# Editing a nanobody against alkylmercury lyase

The target was alkylmercury lyase from the Terrabacteria group.

Target sequence: MRVDVLVFEGCPNGDASWELVRRVAQEECPLAELRLVDVPDAESAERLRFLGSPSVQVDGEDIEASRLGDESFSYSCRVYRTEEGTSGAVPESLVREALRRRVAQP

Starting nanobody, numbered sequentially along the chain: QVQLQESGGGLVQAGGSLRLSCAASGSTFIFDVMGWYRQAPGKLRELVAAISNIGRAEYADSVKGRFTISRDNAKNTVYLQMNSLKAEDTAVYYCNAKSLSYRRRADYWGQGTQVTVSS

All structures and outcomes described here were predicted, and none came from measurement.

## Aspartate 32 to asparagine and leucine 100 to arginine

This mutant came out far behind the starting nanobody in the prediction. In that design, which served as the template until bettered, Asp32 of CDR1 formed a salt bridge with target Arg22 and a hydrogen bond with target Gln26. Leu100 of CDR3 rested against the same arginine. The mutant could not be placed reliably, but removing a negative charge and adding a positive one near an arginine were both plausible causes.

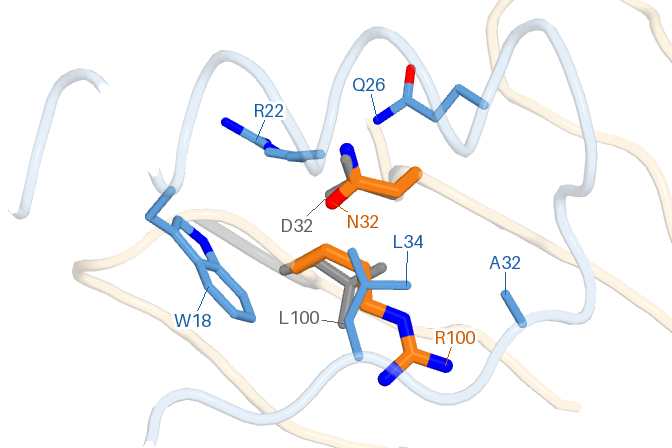
Leucine 100 to arginine and aspartate 32 to asparagine, overlaid on the template's pose (old side chains gray, new orange), with target Trp18, Arg22 and Gln26 in blue. In every panel, a dashed line is a polar contact in that particular model; some don't hold up in repeat predictions, and the text doesn't count them.

## Leucine 100 to serine

Serine alone caused a large predicted loss. Besides its side-chain contact, Leu100 had hydrogen-bonded through its backbone to target Trp18. Serine could in principle keep that bond, yet no dependable complex emerged, suggesting that the position needed bulk or nonpolar surface.

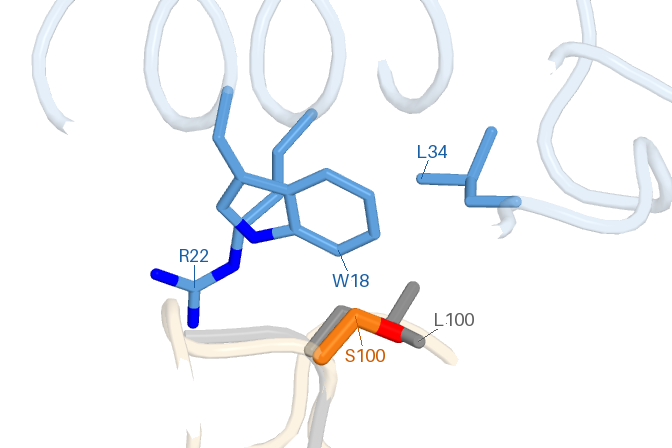
Leucine 100 to serine, with target Trp18, Arg22 and Leu34.

## Serine 101 to methionine and tyrosine 102 to phenylalanine

The predicted effect of these CDR3 edits was negative. Ser101 had only grazed the target, whereas Tyr102 lay across target Gly14, Asp15, Trp18 and Leu36. With the mutant's position uncertain, the bulk of methionine could not be separated from the missing tyrosine hydroxyl.

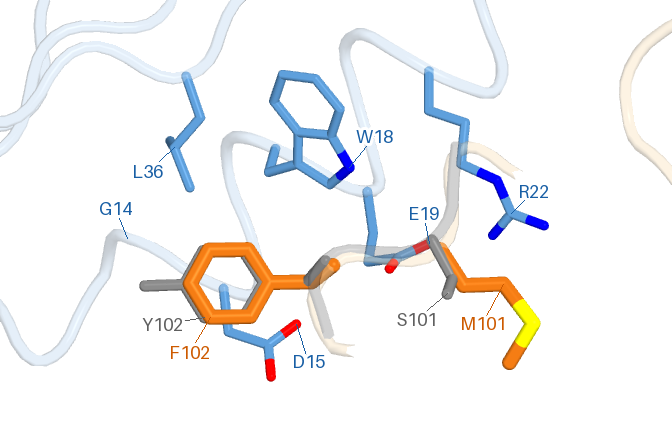
Tyrosine 102 to phenylalanine and serine 101 to methionine, near target Asp15, Trp18 and Glu19.

## Aspartate 32 to glutamate and serine 101 to glycine

A large predicted loss followed, and the binding mode was unresolved. Glutamate kept the charge that had paired with target Arg22, but its extra length may have spoiled the geometry. Glycine might also have loosened CDR3.

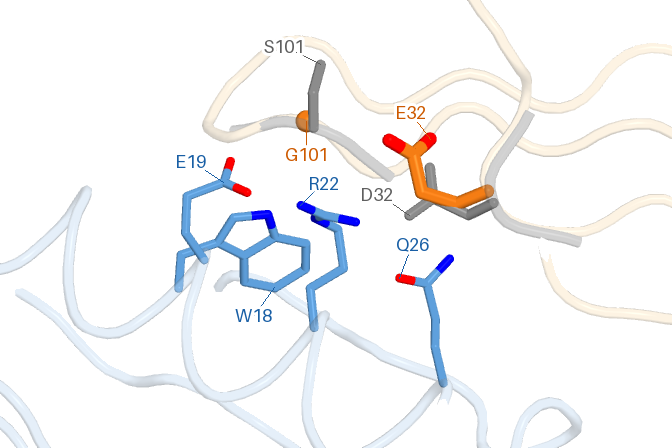
Aspartate 32 to glutamate and serine 101 to glycine, near target Trp18, Arg22 and Gln26.

## Serine 52 to threonine and glutamate 58 to arginine

This CDR2 mutant fell far behind in the prediction. Ser52 had hydrogen-bonded to the backbone of target Gln26, and Glu58 had leaned on the target loop at Pro30 and Leu31. Added branching or the reversed charge could have disturbed that fit, though no trustworthy structure was available to distinguish them.

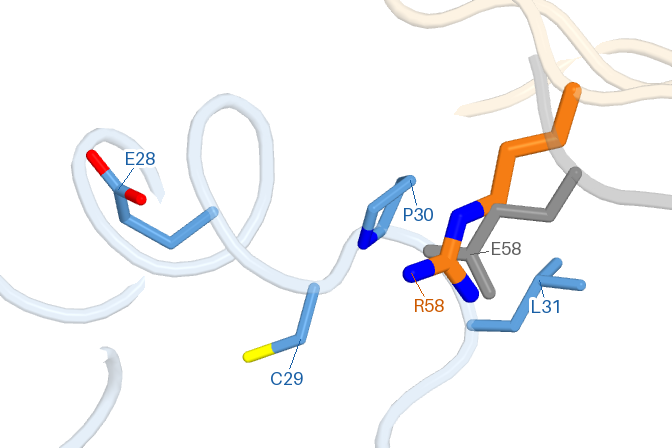
Glutamate 58 to arginine, beside target Pro30 and Leu31.

## Arginine 56 to tyrosine and tyrosine 102 to isoleucine

Together these gave a predicted loss. Arg56 of CDR2 had hydrogen-bonded to the backbone of target Glu27 and Glu28, which tyrosine would struggle to match, while isoleucine removed the aromatic ring next to target Trp18. Either might have mattered, but the new contacts could not be assigned.

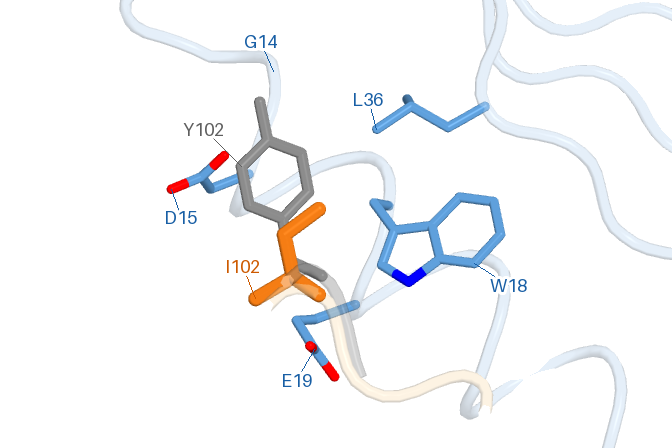
Tyrosine 102 to isoleucine, with target Gly14, Asp15, Trp18 and Leu36.

## Arginine 56 to leucine, leucine 100 to glutamate and tyrosine 102 to phenylalanine

The predicted effect was strongly negative, and the nanobody found no settled orientation. Leucine could not supply the side-chain hydrogen bonds of Arg56, and phenylalanine lacked a hydroxyl. Glutamate at 100 might seem suited to nearby target Arg22, but like serine it gave up nonpolar surface.

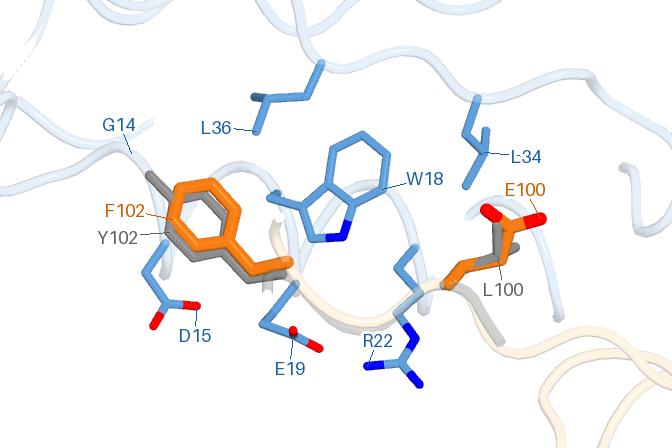
Tyrosine 102 to phenylalanine and leucine 100 to glutamate, near target Trp18, Arg22 and Leu36.

## Isoleucine 54 to leucine and serine 101 to alanine

The mutant came out about level in the prediction and was not kept. In CDR2, Leu54 reached target Gln26 as well as the Glu27 that isoleucine had touched, while binder Asn53 lost its hydrogen bond to that glutamine. These changes may have offset each other. Ala101 stayed as peripheral as serine.

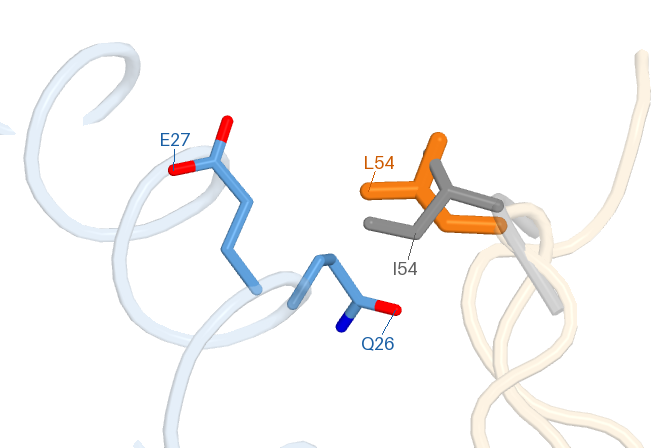
Isoleucine 54 to leucine, beside target Gln26 and Glu27.

## Aspartate 32 to glycine, alanine 50 to leucine and isoleucine 54 to asparagine

These edits produced a large predicted loss, with no credible arrangement of the complex. Glycine removed the acidic partner of target Arg22. In CDR2, leucine may have crowded target Leu31, where small Ala50 had fitted, and asparagine replaced a nonpolar contact with target Glu27.

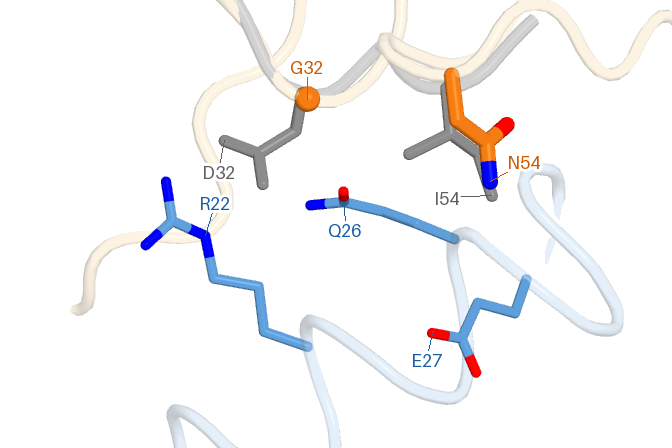
Isoleucine 54 to asparagine and aspartate 32 to glycine, overlaid on the template's pose, with target Arg22, Gln26 and Glu27.

## Aspartate 32 to asparagine, glutamate 58 to arginine and arginine 105 to asparagine

The prediction put this mutant far behind and left its placement in doubt. Two of its edits had appeared in earlier losses. The third shortened Arg105 of CDR3, whose long side chain had lain against target Trp18 and Leu36. No single cause could be identified.

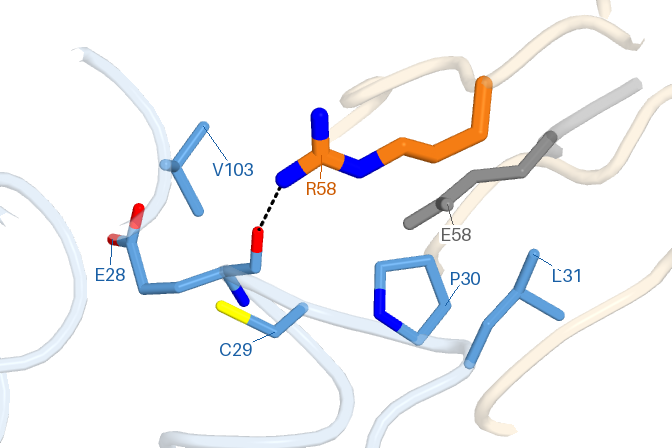
Glutamate 58 to arginine, with target Glu28, Pro30 and Leu31.

## Arginine 104 to tyrosine

Tyrosine at this CDR3 position brought a predicted gain, and the mutant became the template. Neither side chain touched the target consistently. Nearby, binder Leu100 exchanged its packing against target Arg22 for a backbone hydrogen bond to it. An indirect effect on loop shape was possible, but direct contacts did not explain the gain.

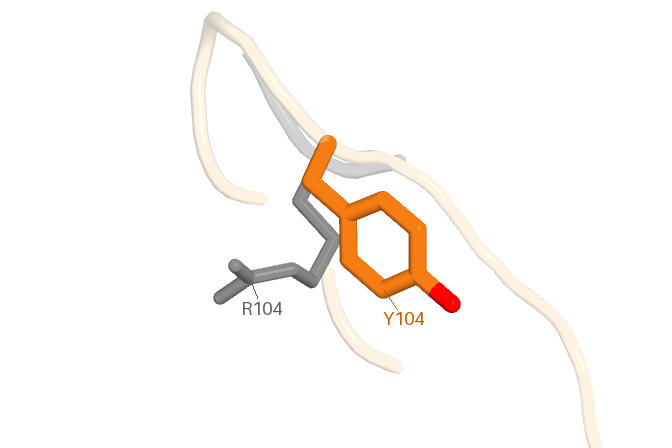
Arginine 104 to tyrosine, with no target residue close enough to draw.

## Arginine 56 to lysine

The predicted effect was neutral, so the template retained arginine. Lysine stayed against target Pro30 but lost the bonds to the backbone of target Glu27 and Glu28, while binder Glu58 gained one to the backbone of target Leu31. The arginine's bonds thus appeared replaceable.

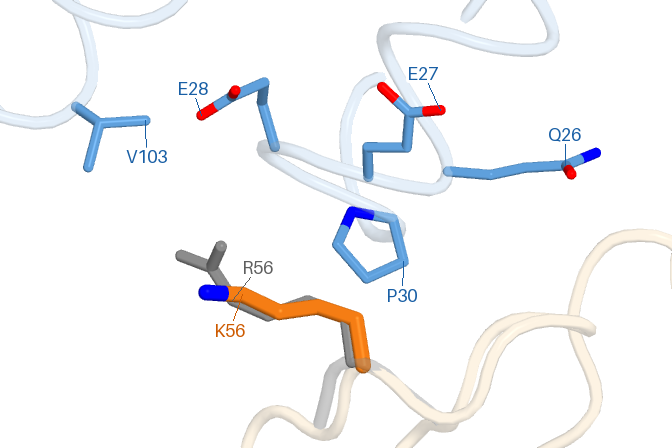
Arginine 56 to lysine, near target Glu27, Glu28 and Pro30.

## Aspartate 32 to glutamate and tyrosine 102 to aspartate

This pair led to a large predicted loss and an ill-defined complex. Besides lengthening the partner of target Arg22, it replaced an aromatic ring with a small acid near target Asp15 and Glu19, probably sacrificing packing and inviting repulsion.

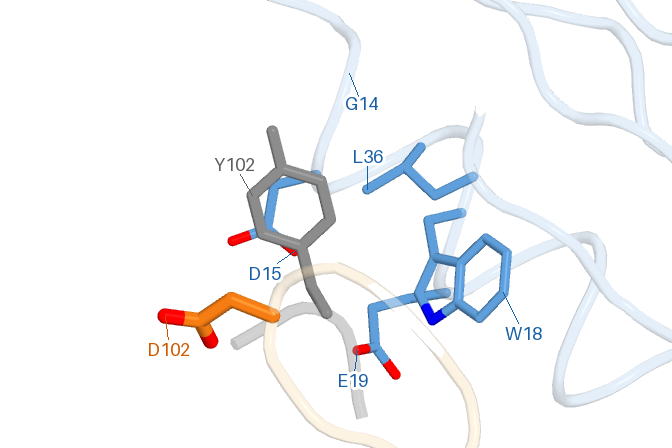
Tyrosine 102 to aspartate, overlaid on the template's pose, with target Asp15, Trp18 and Glu19.

## Aspartate 32 to glutamine and leucine 100 to glutamate

The mutant finished far behind in the prediction, without interpretable contacts. Neutral glutamine could not form the salt bridge to target Arg22, and offering an acid from position 100 evidently did not compensate.

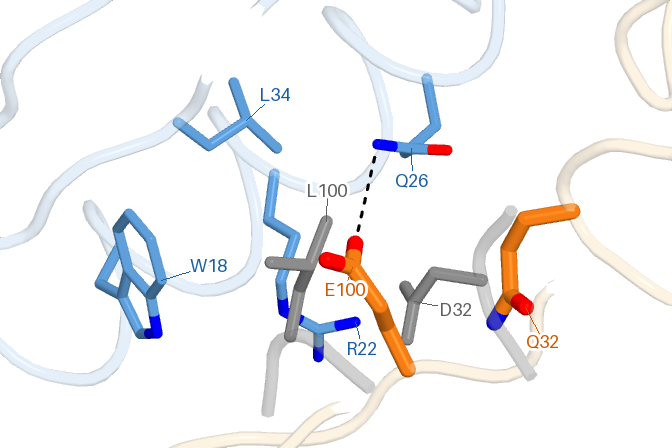
Leucine 100 to glutamate and aspartate 32 to glutamine, near target Trp18, Arg22 and Gln26.

## Aspartate 32 to asparagine and leucine 100 to threonine

Here too the predicted effect was strongly negative. The mutant's geometry was uncertain, but both binder residues flanking target Arg22 had changed, one losing its charge and the other becoming smaller and more polar.

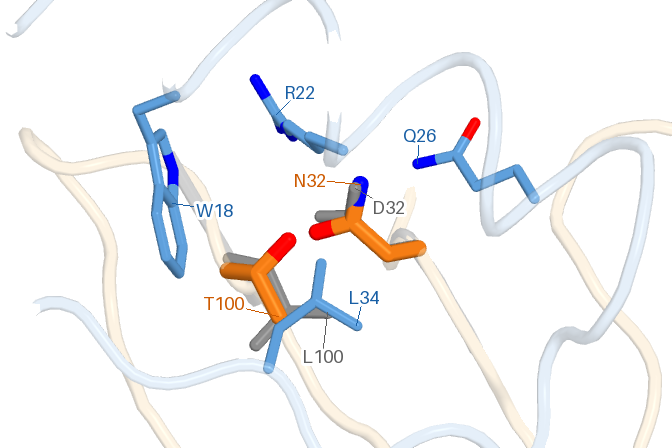
Aspartate 32 to asparagine and leucine 100 to threonine, overlaid on the template's pose, with target Trp18, Arg22 and Gln26.

## Arginine 56 to lysine, glutamate 58 to valine and leucine 100 to tyrosine

This mutant came out ahead in the prediction, and all three edits entered the template. Tyr100 kept the backbone hydrogen bonds to target Trp18 and Arg22 and also reached target Leu34. Val58 met target Pro30 and Leu31 as glutamate had, but with a matching nonpolar side chain, and Lys56 again touched only the proline.

Elsewhere, binder Arg103 gained contact with target Leu36 and a salt bridge to target Asp38, and binder Arg105 traded contact with target Trp18 for a salt bridge to target Glu33. Binder Ala50 left target Leu31, and Tyr102 lost its backbone bond to target Glu19. Since lysine alone had been neutral, valine, tyrosine or their combination probably accounted for the gain.

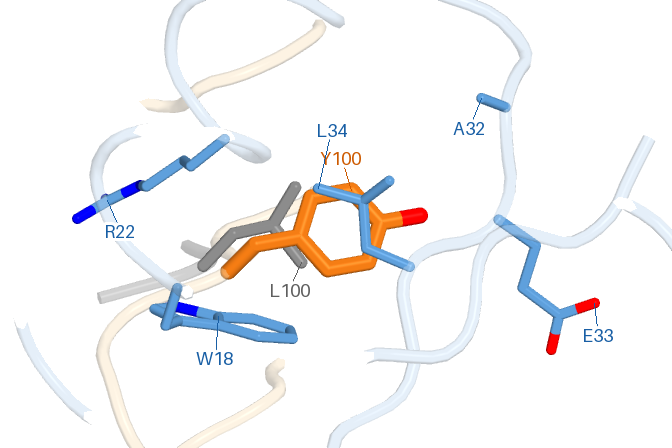
Leucine 100 to tyrosine, with target Trp18, Arg22 and Leu34.

## Isoleucine 54 to valine and serine 101 to glycine

The predicted effect was positive, and both edits were kept. Val54 touched target Glu27 but not Gln26, which isoleucine had reached in this template, and Gly101 remained marginal. Binder Lys56 gained contact with target Glu27, and binder Ser99 a hydrogen bond to target Arg22, so the smaller residues may have let their neighbours settle. Glycine's acceptability here also suggested that Glu32 had driven their earlier joint loss.

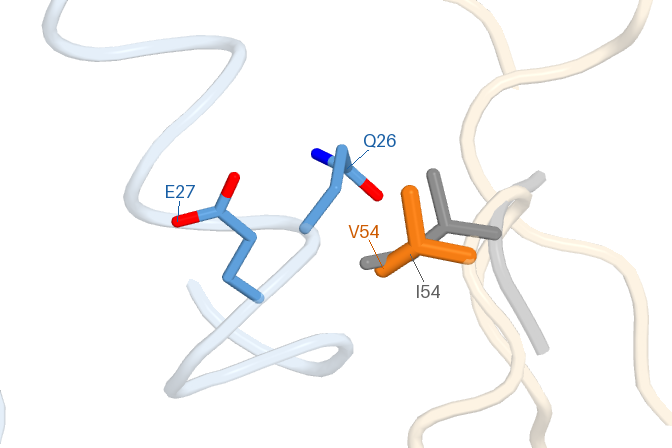
Isoleucine 54 to valine, beside target Gln26 and Glu27.

## Alanine 57 to isoleucine and serine 99 to tyrosine

A predicted gain made this mutant the template. Position 57 in CDR2 had no lasting target contact before or after, and Tyr99 in CDR3 merely brushed target Arg22, giving up serine's hydrogen bond. Binder Tyr100 now pressed against that arginine, while binder Arg103 lost its contacts with target Leu36 and Asp38. Closer packing around the arginine may have helped, though these mixed changes offered no clear explanation.

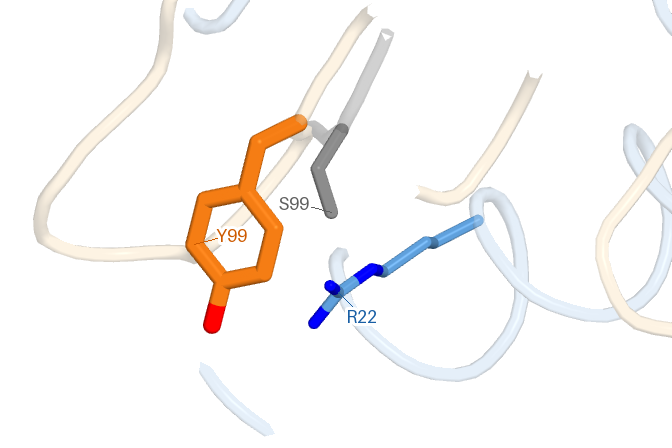
Serine 99 to tyrosine, beside target Arg22.

## Serine 52 to asparagine and tyrosine 100 to leucine

The mutant came out behind in the prediction and was set aside. Both positions kept their hydrogen bonds, but Asn52 lost packing against target Gln26 and Pro30, and Leu100 lacked tyrosine's packing against target Trp18, Arg22 and Leu34. Binder Asp32 and Val33 also lost packing, although the aspartate gained a hydrogen bond to target Gln26. Hydrogen bonds apparently could not substitute for close fit.

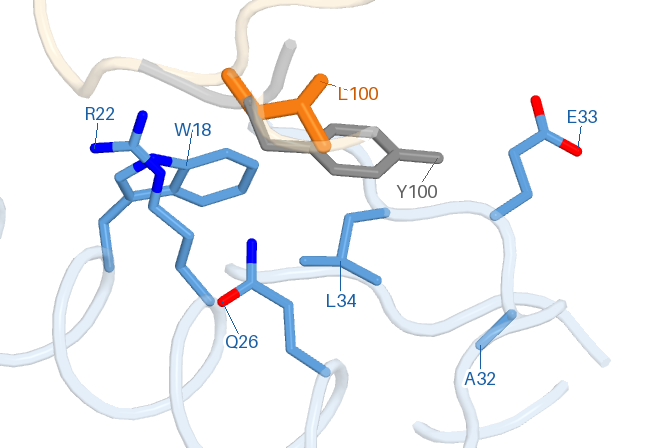
Tyrosine 100 to leucine, with target Trp18, Arg22 and Leu34.

## The accumulated edits

The best design came out far ahead of the start in the prediction and had a confidently modelled interface. Its new residues were Val54, Lys56, Ile57, Val58, Tyr99, Tyr100, Gly101 and Tyr104.

Final sequence: QVQLQESGGGLVQAGGSLRLSCAASGSTFIFDVMGWYRQAPGKLRELVAAISNVGKIVYADSVKGRFTISRDNAKNTVYLQMNSLKAEDTAVYYCNAKYYGYRYRADYWGQGTQVTVSS

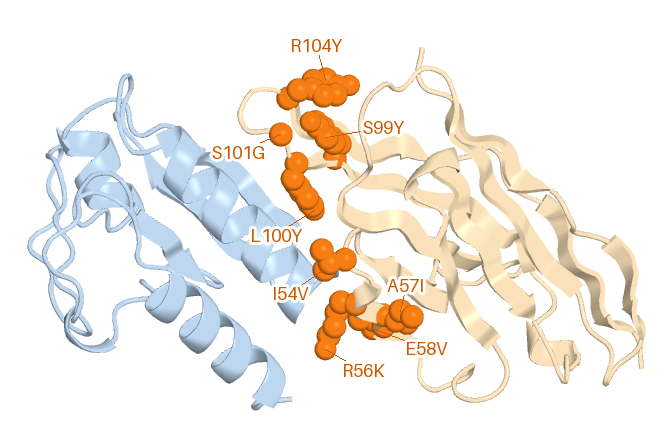
The final complex, with the target pale blue, the binder pale orange and side chains differing from the start as orange spheres.

The predictions favored a binder that covered the target's helical surface from Gly14 to Glu27 and its loop at Pro30 and Leu31. In CDR3, this meant a bulky, largely nonpolar residue at 100, with tyrosine in the best design, and Tyr102 and long Arg105 against target Trp18 and Leu36. In CDR1, short, acidic Asp32 paired with target Arg22. Every mutant replacing it suffered a large predicted loss, although none changed it alone. Small Ser52 fitted against target Gln26 and Pro30, while binder Val33, Leu47 and Val58 gave the target loop nonpolar partners.

Positions 54, 56 and 101 accepted modest edits, and tyrosine at 104 helped without steady contact. The predictions disfavored serine at 100 and, on the weaker evidence of combined edits, threonine or a charge there, larger residues at 52, arginine at 58, and replacement of Asp32 or Tyr102.